Designing a minibinder against AMBP-like isoform X1

The target was protein AMBP-like isoform X1 from Syngnathinae, or possibly one domain of it.

Target sequence: MKTMPPTVWILSSLLVFTWPWILHGLALLPQENFDVEQFVGRWYEVAVVSDCPHYTSKKKANPGVVALDLKRSDHVNLTVTSATFRNGSCQQTSMQYATTETAGKFLYYVGRLGVDVGAYVVHTDYDGYAMMGLLSTERTSQNKTTIFKLYTRSLDVRPAVLKDFKVLVQKHGMRNDDIIFNETRTFHTCI

Starting binder sequence: MEELSEEEIRERLVEAGKDFLERNIKSEEERKRILEELRNSKLVKVRLDDEEKPGFVVKLSDGKFVVAVLDDNETLANIVPESEVEVEEE

All structures and binding effects here are model predictions, and experiments might show something different.

Trial 1. Following D19E and D71T, the complex was predicted to be less stable than with the starting design, the first baseline. Binder D19, in helix 1, had hydrogen-bonded to target Q92, and binder D71, in strand 3, had rested against target R112. The variant could not be placed reliably, so neither the longer acid nor the lost charge could be singled out.

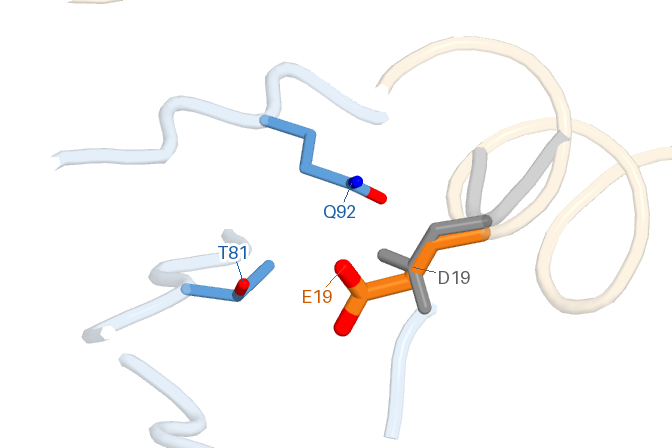
D19E laid onto the earlier pose near target T81 and Q92, with the old side chain gray, the new one orange and target residues blue. The close-ups each come from a single predicted structure, whose polar contacts are dashed; a bond that most other predictions lack is treated as absent in the text.

Trial 2. It seemed that R23G and L76N, placed in the baseline, were unfavorable to predicted binding. Binder R23, in helix 1, had formed a salt bridge with target D69, despite the like charge of target R42 nearby. Binder L76, in strand 4, had leaned on target T93. The new pose was uncertain, but losing either the charge pair or the nonpolar contact could have hurt.

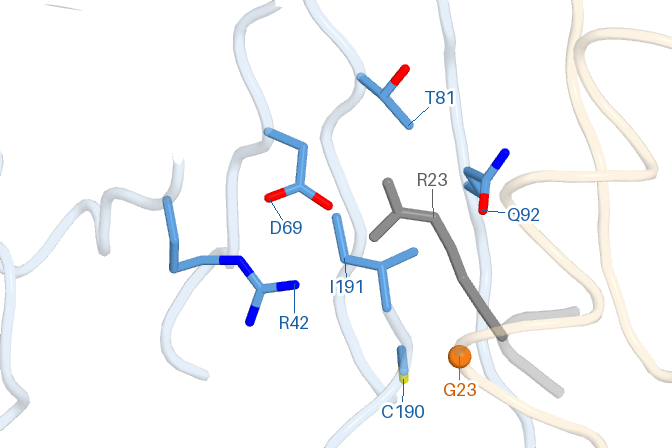
R23G with target R42, D69, Q92 and I191.

Trial 3. Computed against the baseline, D19T with N78Q was positive for binding. In strand 4, binder N78 had hydrogen-bonded to target S89 and lain against Q91. The longer glutamine kept the Q91 contact and hydrogen-bonded to that residue instead. Binder T19 only grazed target T81 and Q92, giving up the aspartate's bond, while the backbones of binder A16 and F20 gained bonds to Q92. The smaller contacts of binder R23 with D69 and N73 with target Y109 loosened, though the salt bridge survived. Credit could not be divided, and both edits entered the baseline.

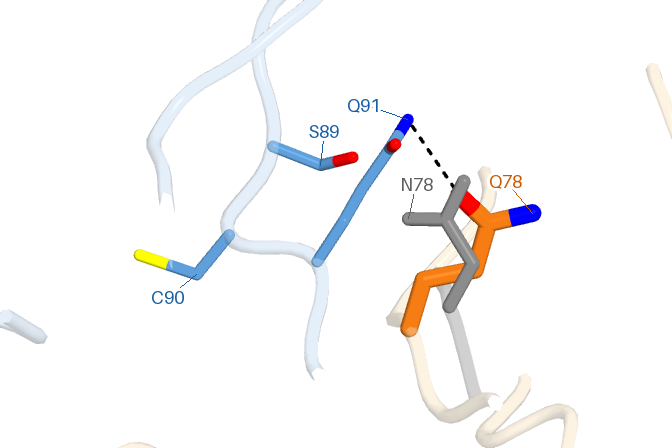
N78Q beside target S89, C90 and Q91.

Trial 4. The variant with E15Q and F20G showed a large loss in predicted affinity and had no dependable pose. Both positions lay in helix 1. Binder E15 had made no lasting target contact, whereas F20 had pressed against target Q92. Glycine removes the ring and tends to weaken helices, making F20G the likelier cause.

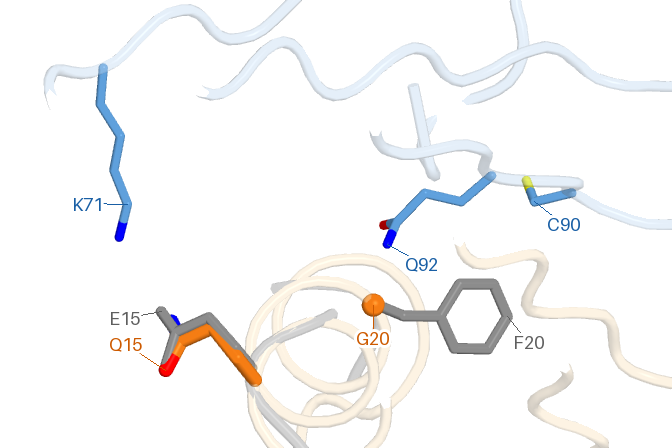
F20G and E15Q laid onto the earlier pose, with target K71, C90 and Q92.

Trial 5. After A16H and N73W, the modelled complex was much less stable. The backbone of binder A16, in helix 1, had hydrogen-bonded to target Q92, and binder loop residue N73 had bonded to the backbone of target Y109 and G111. Bulky rings may have disturbed these close polar contacts, although the new arrangement was too uncertain to tell.

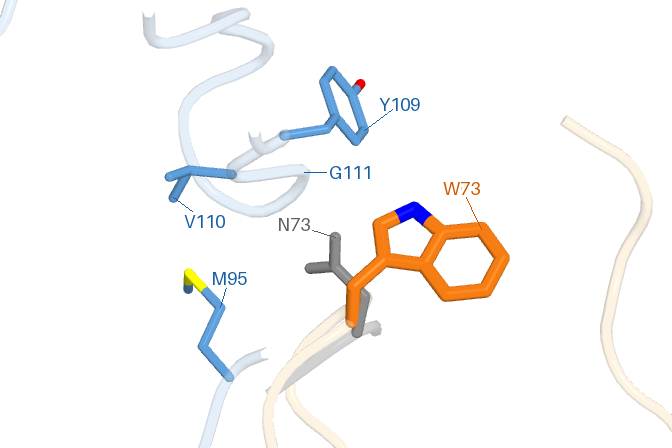
N73W near target M95, Y109, V110 and G111.

Trial 6. R23Q and N24E appeared strongly unfavorable to predicted binding, and left the binder's position unresolved. Glutamine could not reproduce binder R23's salt bridge with target D69. Its helix neighbor N24 had only brushed target C90 and C190, and an acid there may have added repulsion from D69.

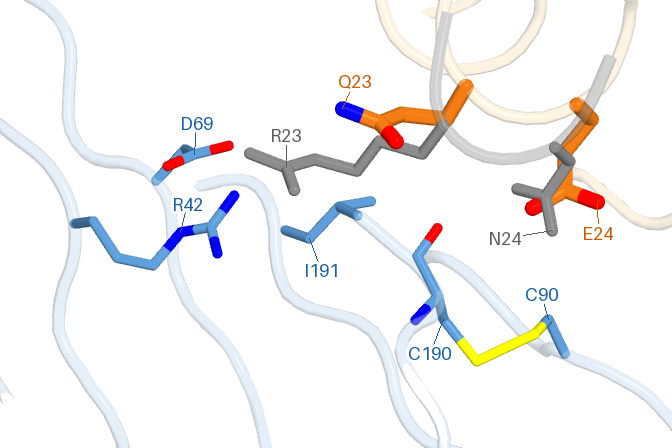
R23Q and N24E with target R42, D69, C90 and C190.

Trial 7. The computed outcome of T75P with Q78N was sharply negative for binding, with no trustworthy pose. Binder T75, in strand 4, had paired backbone to backbone with target S94. Proline lacks the amide hydrogen used in strand pairing and probably disrupted it. Q78N also shortened the side chain that had bonded to target Q91.

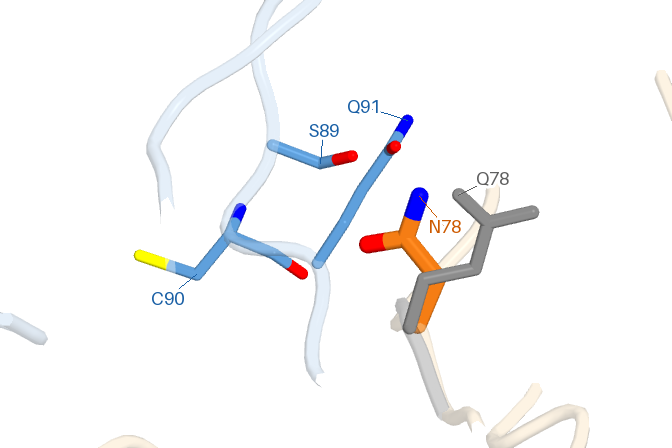
Q78N laid onto the earlier pose beside target S89, C90 and Q91.

Trial 8. The variant with A16L and A77I lost predicted affinity. Both larger side chains touched target Q92, and position 77, in strand 4, kept its backbone pairing with it. However, the backbone bonds from binder positions 16 and 20 to Q92 disappeared, as did the salt bridges from binder R23 to target D69 and binder E74 to target R112. New contacts with target C90, T93 and I191 apparently did not compensate.

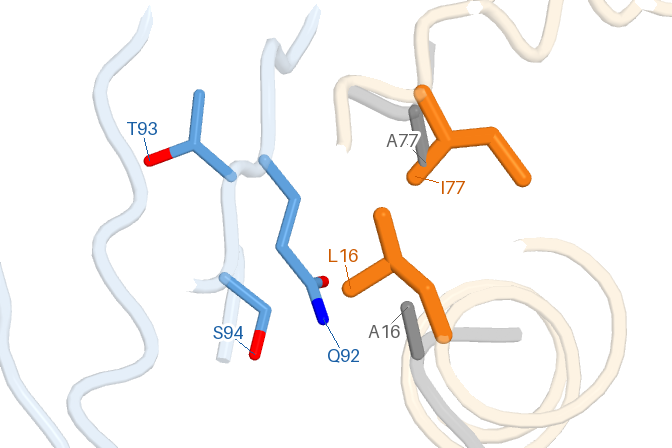
A77I and A16L with target Q92, T93 and S94.

Trial 9. Following T19I and R23D, the predicted complex was far less stable and its geometry unclear. Binder T19 had made only faint contact with target T81 and Q92. R23D put an acid where arginine had paired with target D69, plausibly turning attraction into repulsion, even with target R42 nearby.

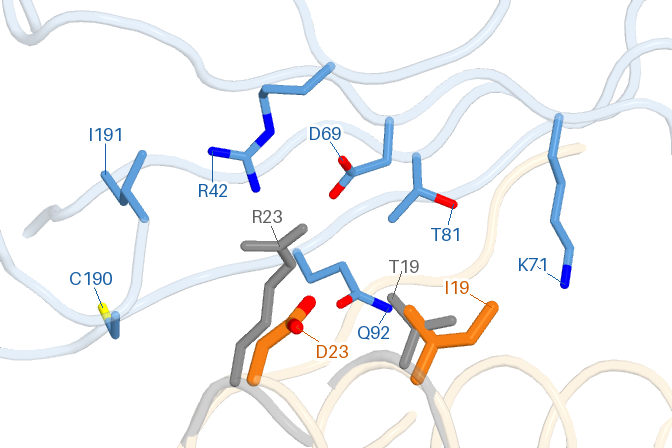
R23D and T19I laid onto the earlier pose, with target R42, D69, T81 and Q92.

Trial 10. R23H and I79M seemed unfavorable to modelled binding. The pose shifted, and binder H23 lay against target C190 and I191, bonding to the latter's backbone instead of pairing with D69. In strand 4, I79 had skimmed target S89 and C90, while M79 made a backbone bond to S89. These gains may have been worth less than the lost salt bridge.

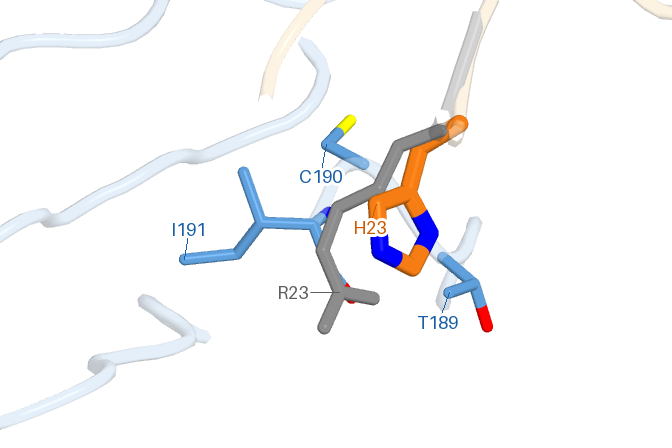
R23H near target T189, C190 and I191, with the old binder laid onto the new pose.

Trial 11. Computed against the baseline, N73G with Q78N was strongly negative for binding. Glycine removed the binder side chain beside the backbone of target Y109 and G111, and asparagine shortened the reach toward target Q91. No reliable pose emerged. As in trial 7, Q78N had a companion edit, so its own cost stayed unknown.

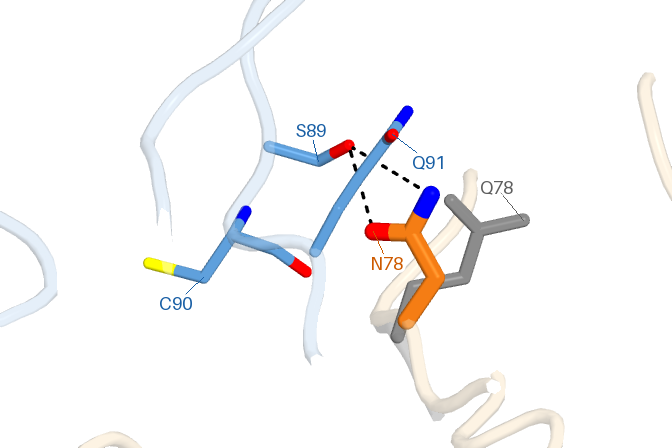
Q78N with target S89, C90 and Q91.

Trial 12. The variant with F20M and E74K suffered a large drop in predicted affinity and could not be positioned with confidence. Binder E74, in strand 4, had touched target M95 and formed a salt bridge with R112, which lysine would be expected to repel. Methionine also replaced the rigid ring against target Q92 with a flexible chain.

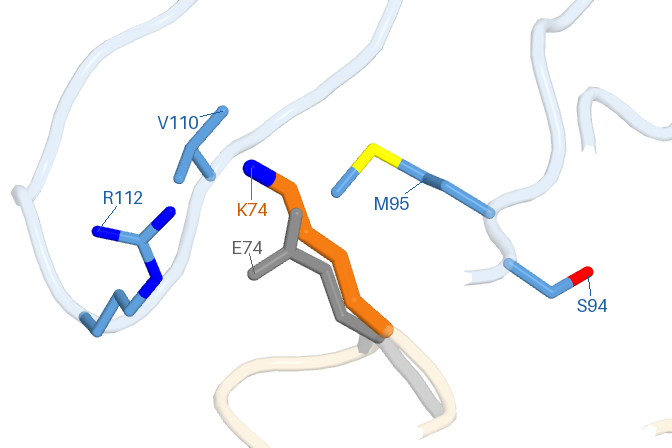
E74K laid onto the earlier pose near target S94, M95 and R112.

Trial 13. After K53R and L76I, the modelled complex was much more stable. Binder L76 had contacted target T93, while I76 lay against both Q91 and T93. Isoleucine branches near the backbone and favors strands, which may have helped it sit across these neighbors. In strand 2, K53 had made no lasting contact, and R53 only grazed target R112. Binder loop residue D49 gained a salt bridge with target R86 and a hydrogen bond to Q91, and binder Q78 bonded to the R86 backbone. Neither edit was tested alone, and both joined the baseline.

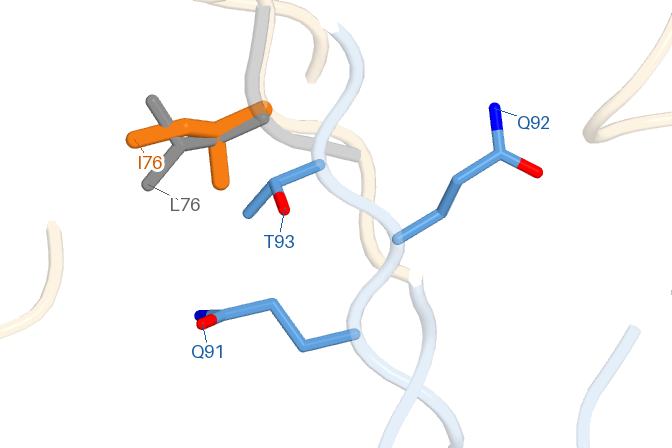
L76I beside target Q91, Q92 and T93.

Trial 14. A68Q and I76Y appeared highly unfavorable to predicted binding. Binder position 68, in strand 3, stayed clear of the target. Y76 kept contact with target T93 but not Q91, and binder D49 lost its links to target R86 and Q91. A new salt bridge from binder E15 to target K71 was apparently too little to offset this.

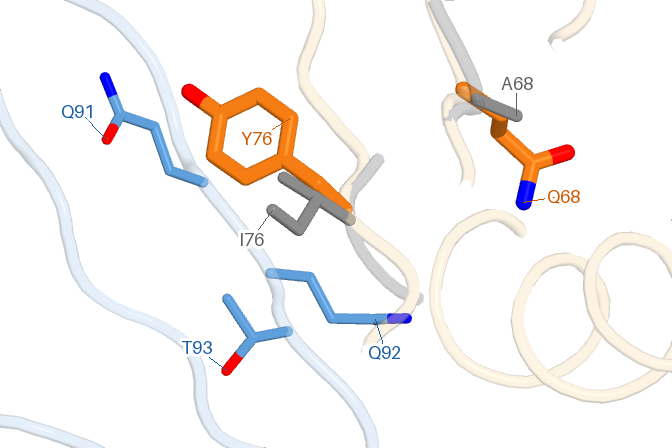
I76Y and A68Q with target Q91, Q92 and T93.

Trial 15. The computed outcome of S41V with I76Y was negative for binding. Binder loop position 41 had no steady contact before or after. Y76 hydrogen-bonded to target R112 but again left Q91, while binder D49 lost its bond to Q91 and binder Q78 its bonds to target R86 and S89. Together, the tyrosine variants suggested that this ring fitted less well than isoleucine.

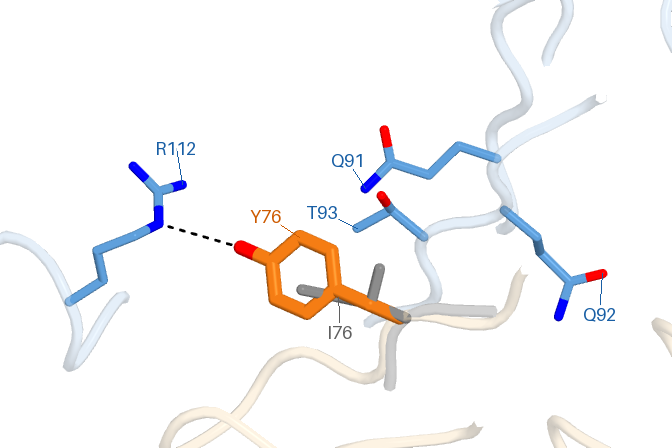
I76Y with target Q91, T93 and R112.

Trial 16. The variant with R53L and I79E showed a large loss in predicted affinity. Leucine gave up the light touch on target R112. Binder I79 had by now acquired a backbone bond to target S89, whereas E79 only brushed S89 and C90. Binder D49 and Q78 both lost their bonds to target Q91, and Q78 its bond to R86, suggesting that this end of the interface had loosened.

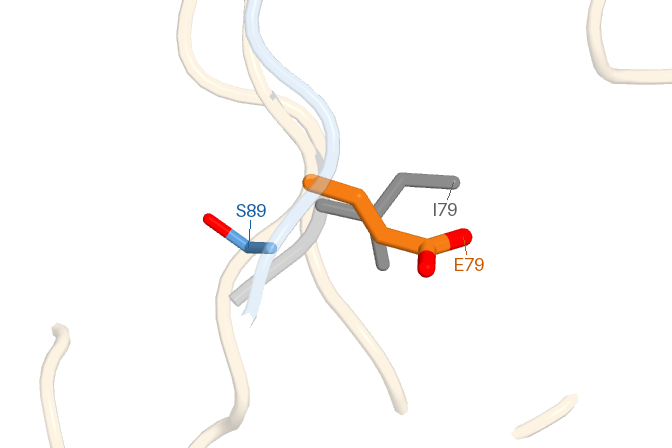
I79E beside target S89.

Trial 17. Following F20I and E84Q, the predicted complex was far less stable. Binder I20 still lay against target Q92, and loop position 84 remained in marginal contact near target N87. Yet binder D49 lost its links to target R86 and Q91, and binder Q78 its bond to R86. The local contacts did not explain these losses.

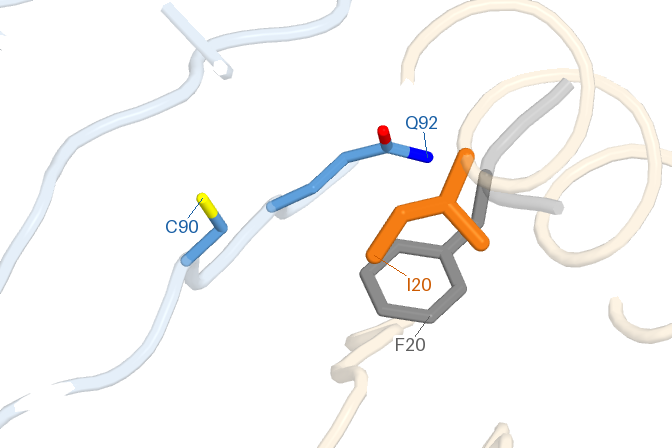
F20I with target C90 and Q92.

Trial 18. D49I and A77M seemed strongly unfavorable to modelled binding. Binder M77 preserved the backbone pairing with target Q92, but I49 could form neither the aspartate's salt bridge with target R86 nor its hydrogen bond to Q91. That loss was the likelier cause, although the added bulk at 77 may have contributed.

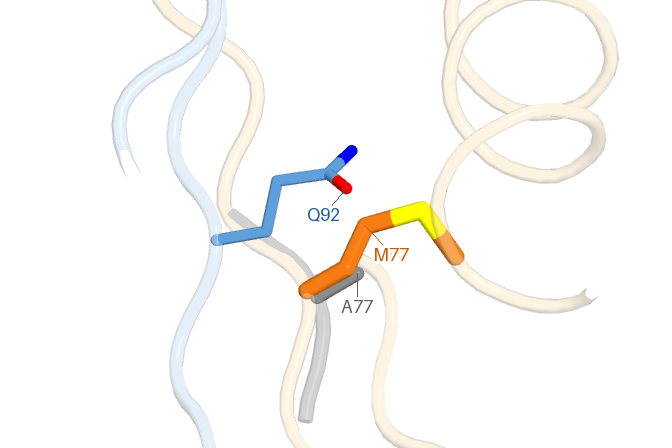
A77M beside target Q92.

The best design came from trial 13 and carried D19T, K53R, L76I and N78Q. It was predicted to bind far better than the starting design, with a confidently modelled interface.

Final binder sequence: MEELSEEEIRERLVEAGKTFLERNIKSEEERKRILEELRNSKLVKVRLDDEERPGFVVKLSDGKFVVAVLDDNETIAQIVPESEVEVEEE

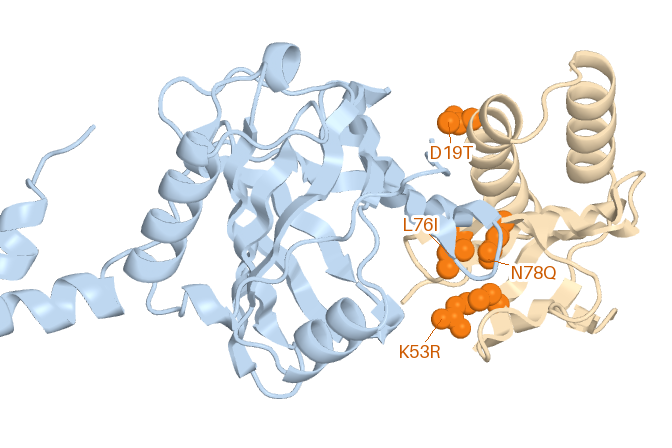
The whole final complex, with the target pale blue, the binder pale orange and the side chains that differ from the start as orange spheres.

The predictions favored a binder whose strand 4 paired with the target's strand, through backbone bonds from binder T75, A77 and I79 to target S94, Q92 and S89. Along it, they favored a compact, branched nonpolar side chain at binder 76, against target Q91 and T93, and a long amide at 78, reaching target R86, S89 and Q91. Around the strand, they favored complementary charges: binder D49 for target R86, binder D71 and E74 for target R112, and binder R23 for target D69. Binder A16 and F20 held helix 1 against target Q92, while binder D72 bonded to the backbone of target G111.

Since edits came in pairs, the warnings remained inferences. The predictions disfavored removing or reversing those charges, proline in the pairing strand, tyrosine at binder 76, larger side chains at 16 and 77, and each replacement tried for F20 or N73. New contacts generally did not pay when the existing salt bridges and hydrogen bonds were lost.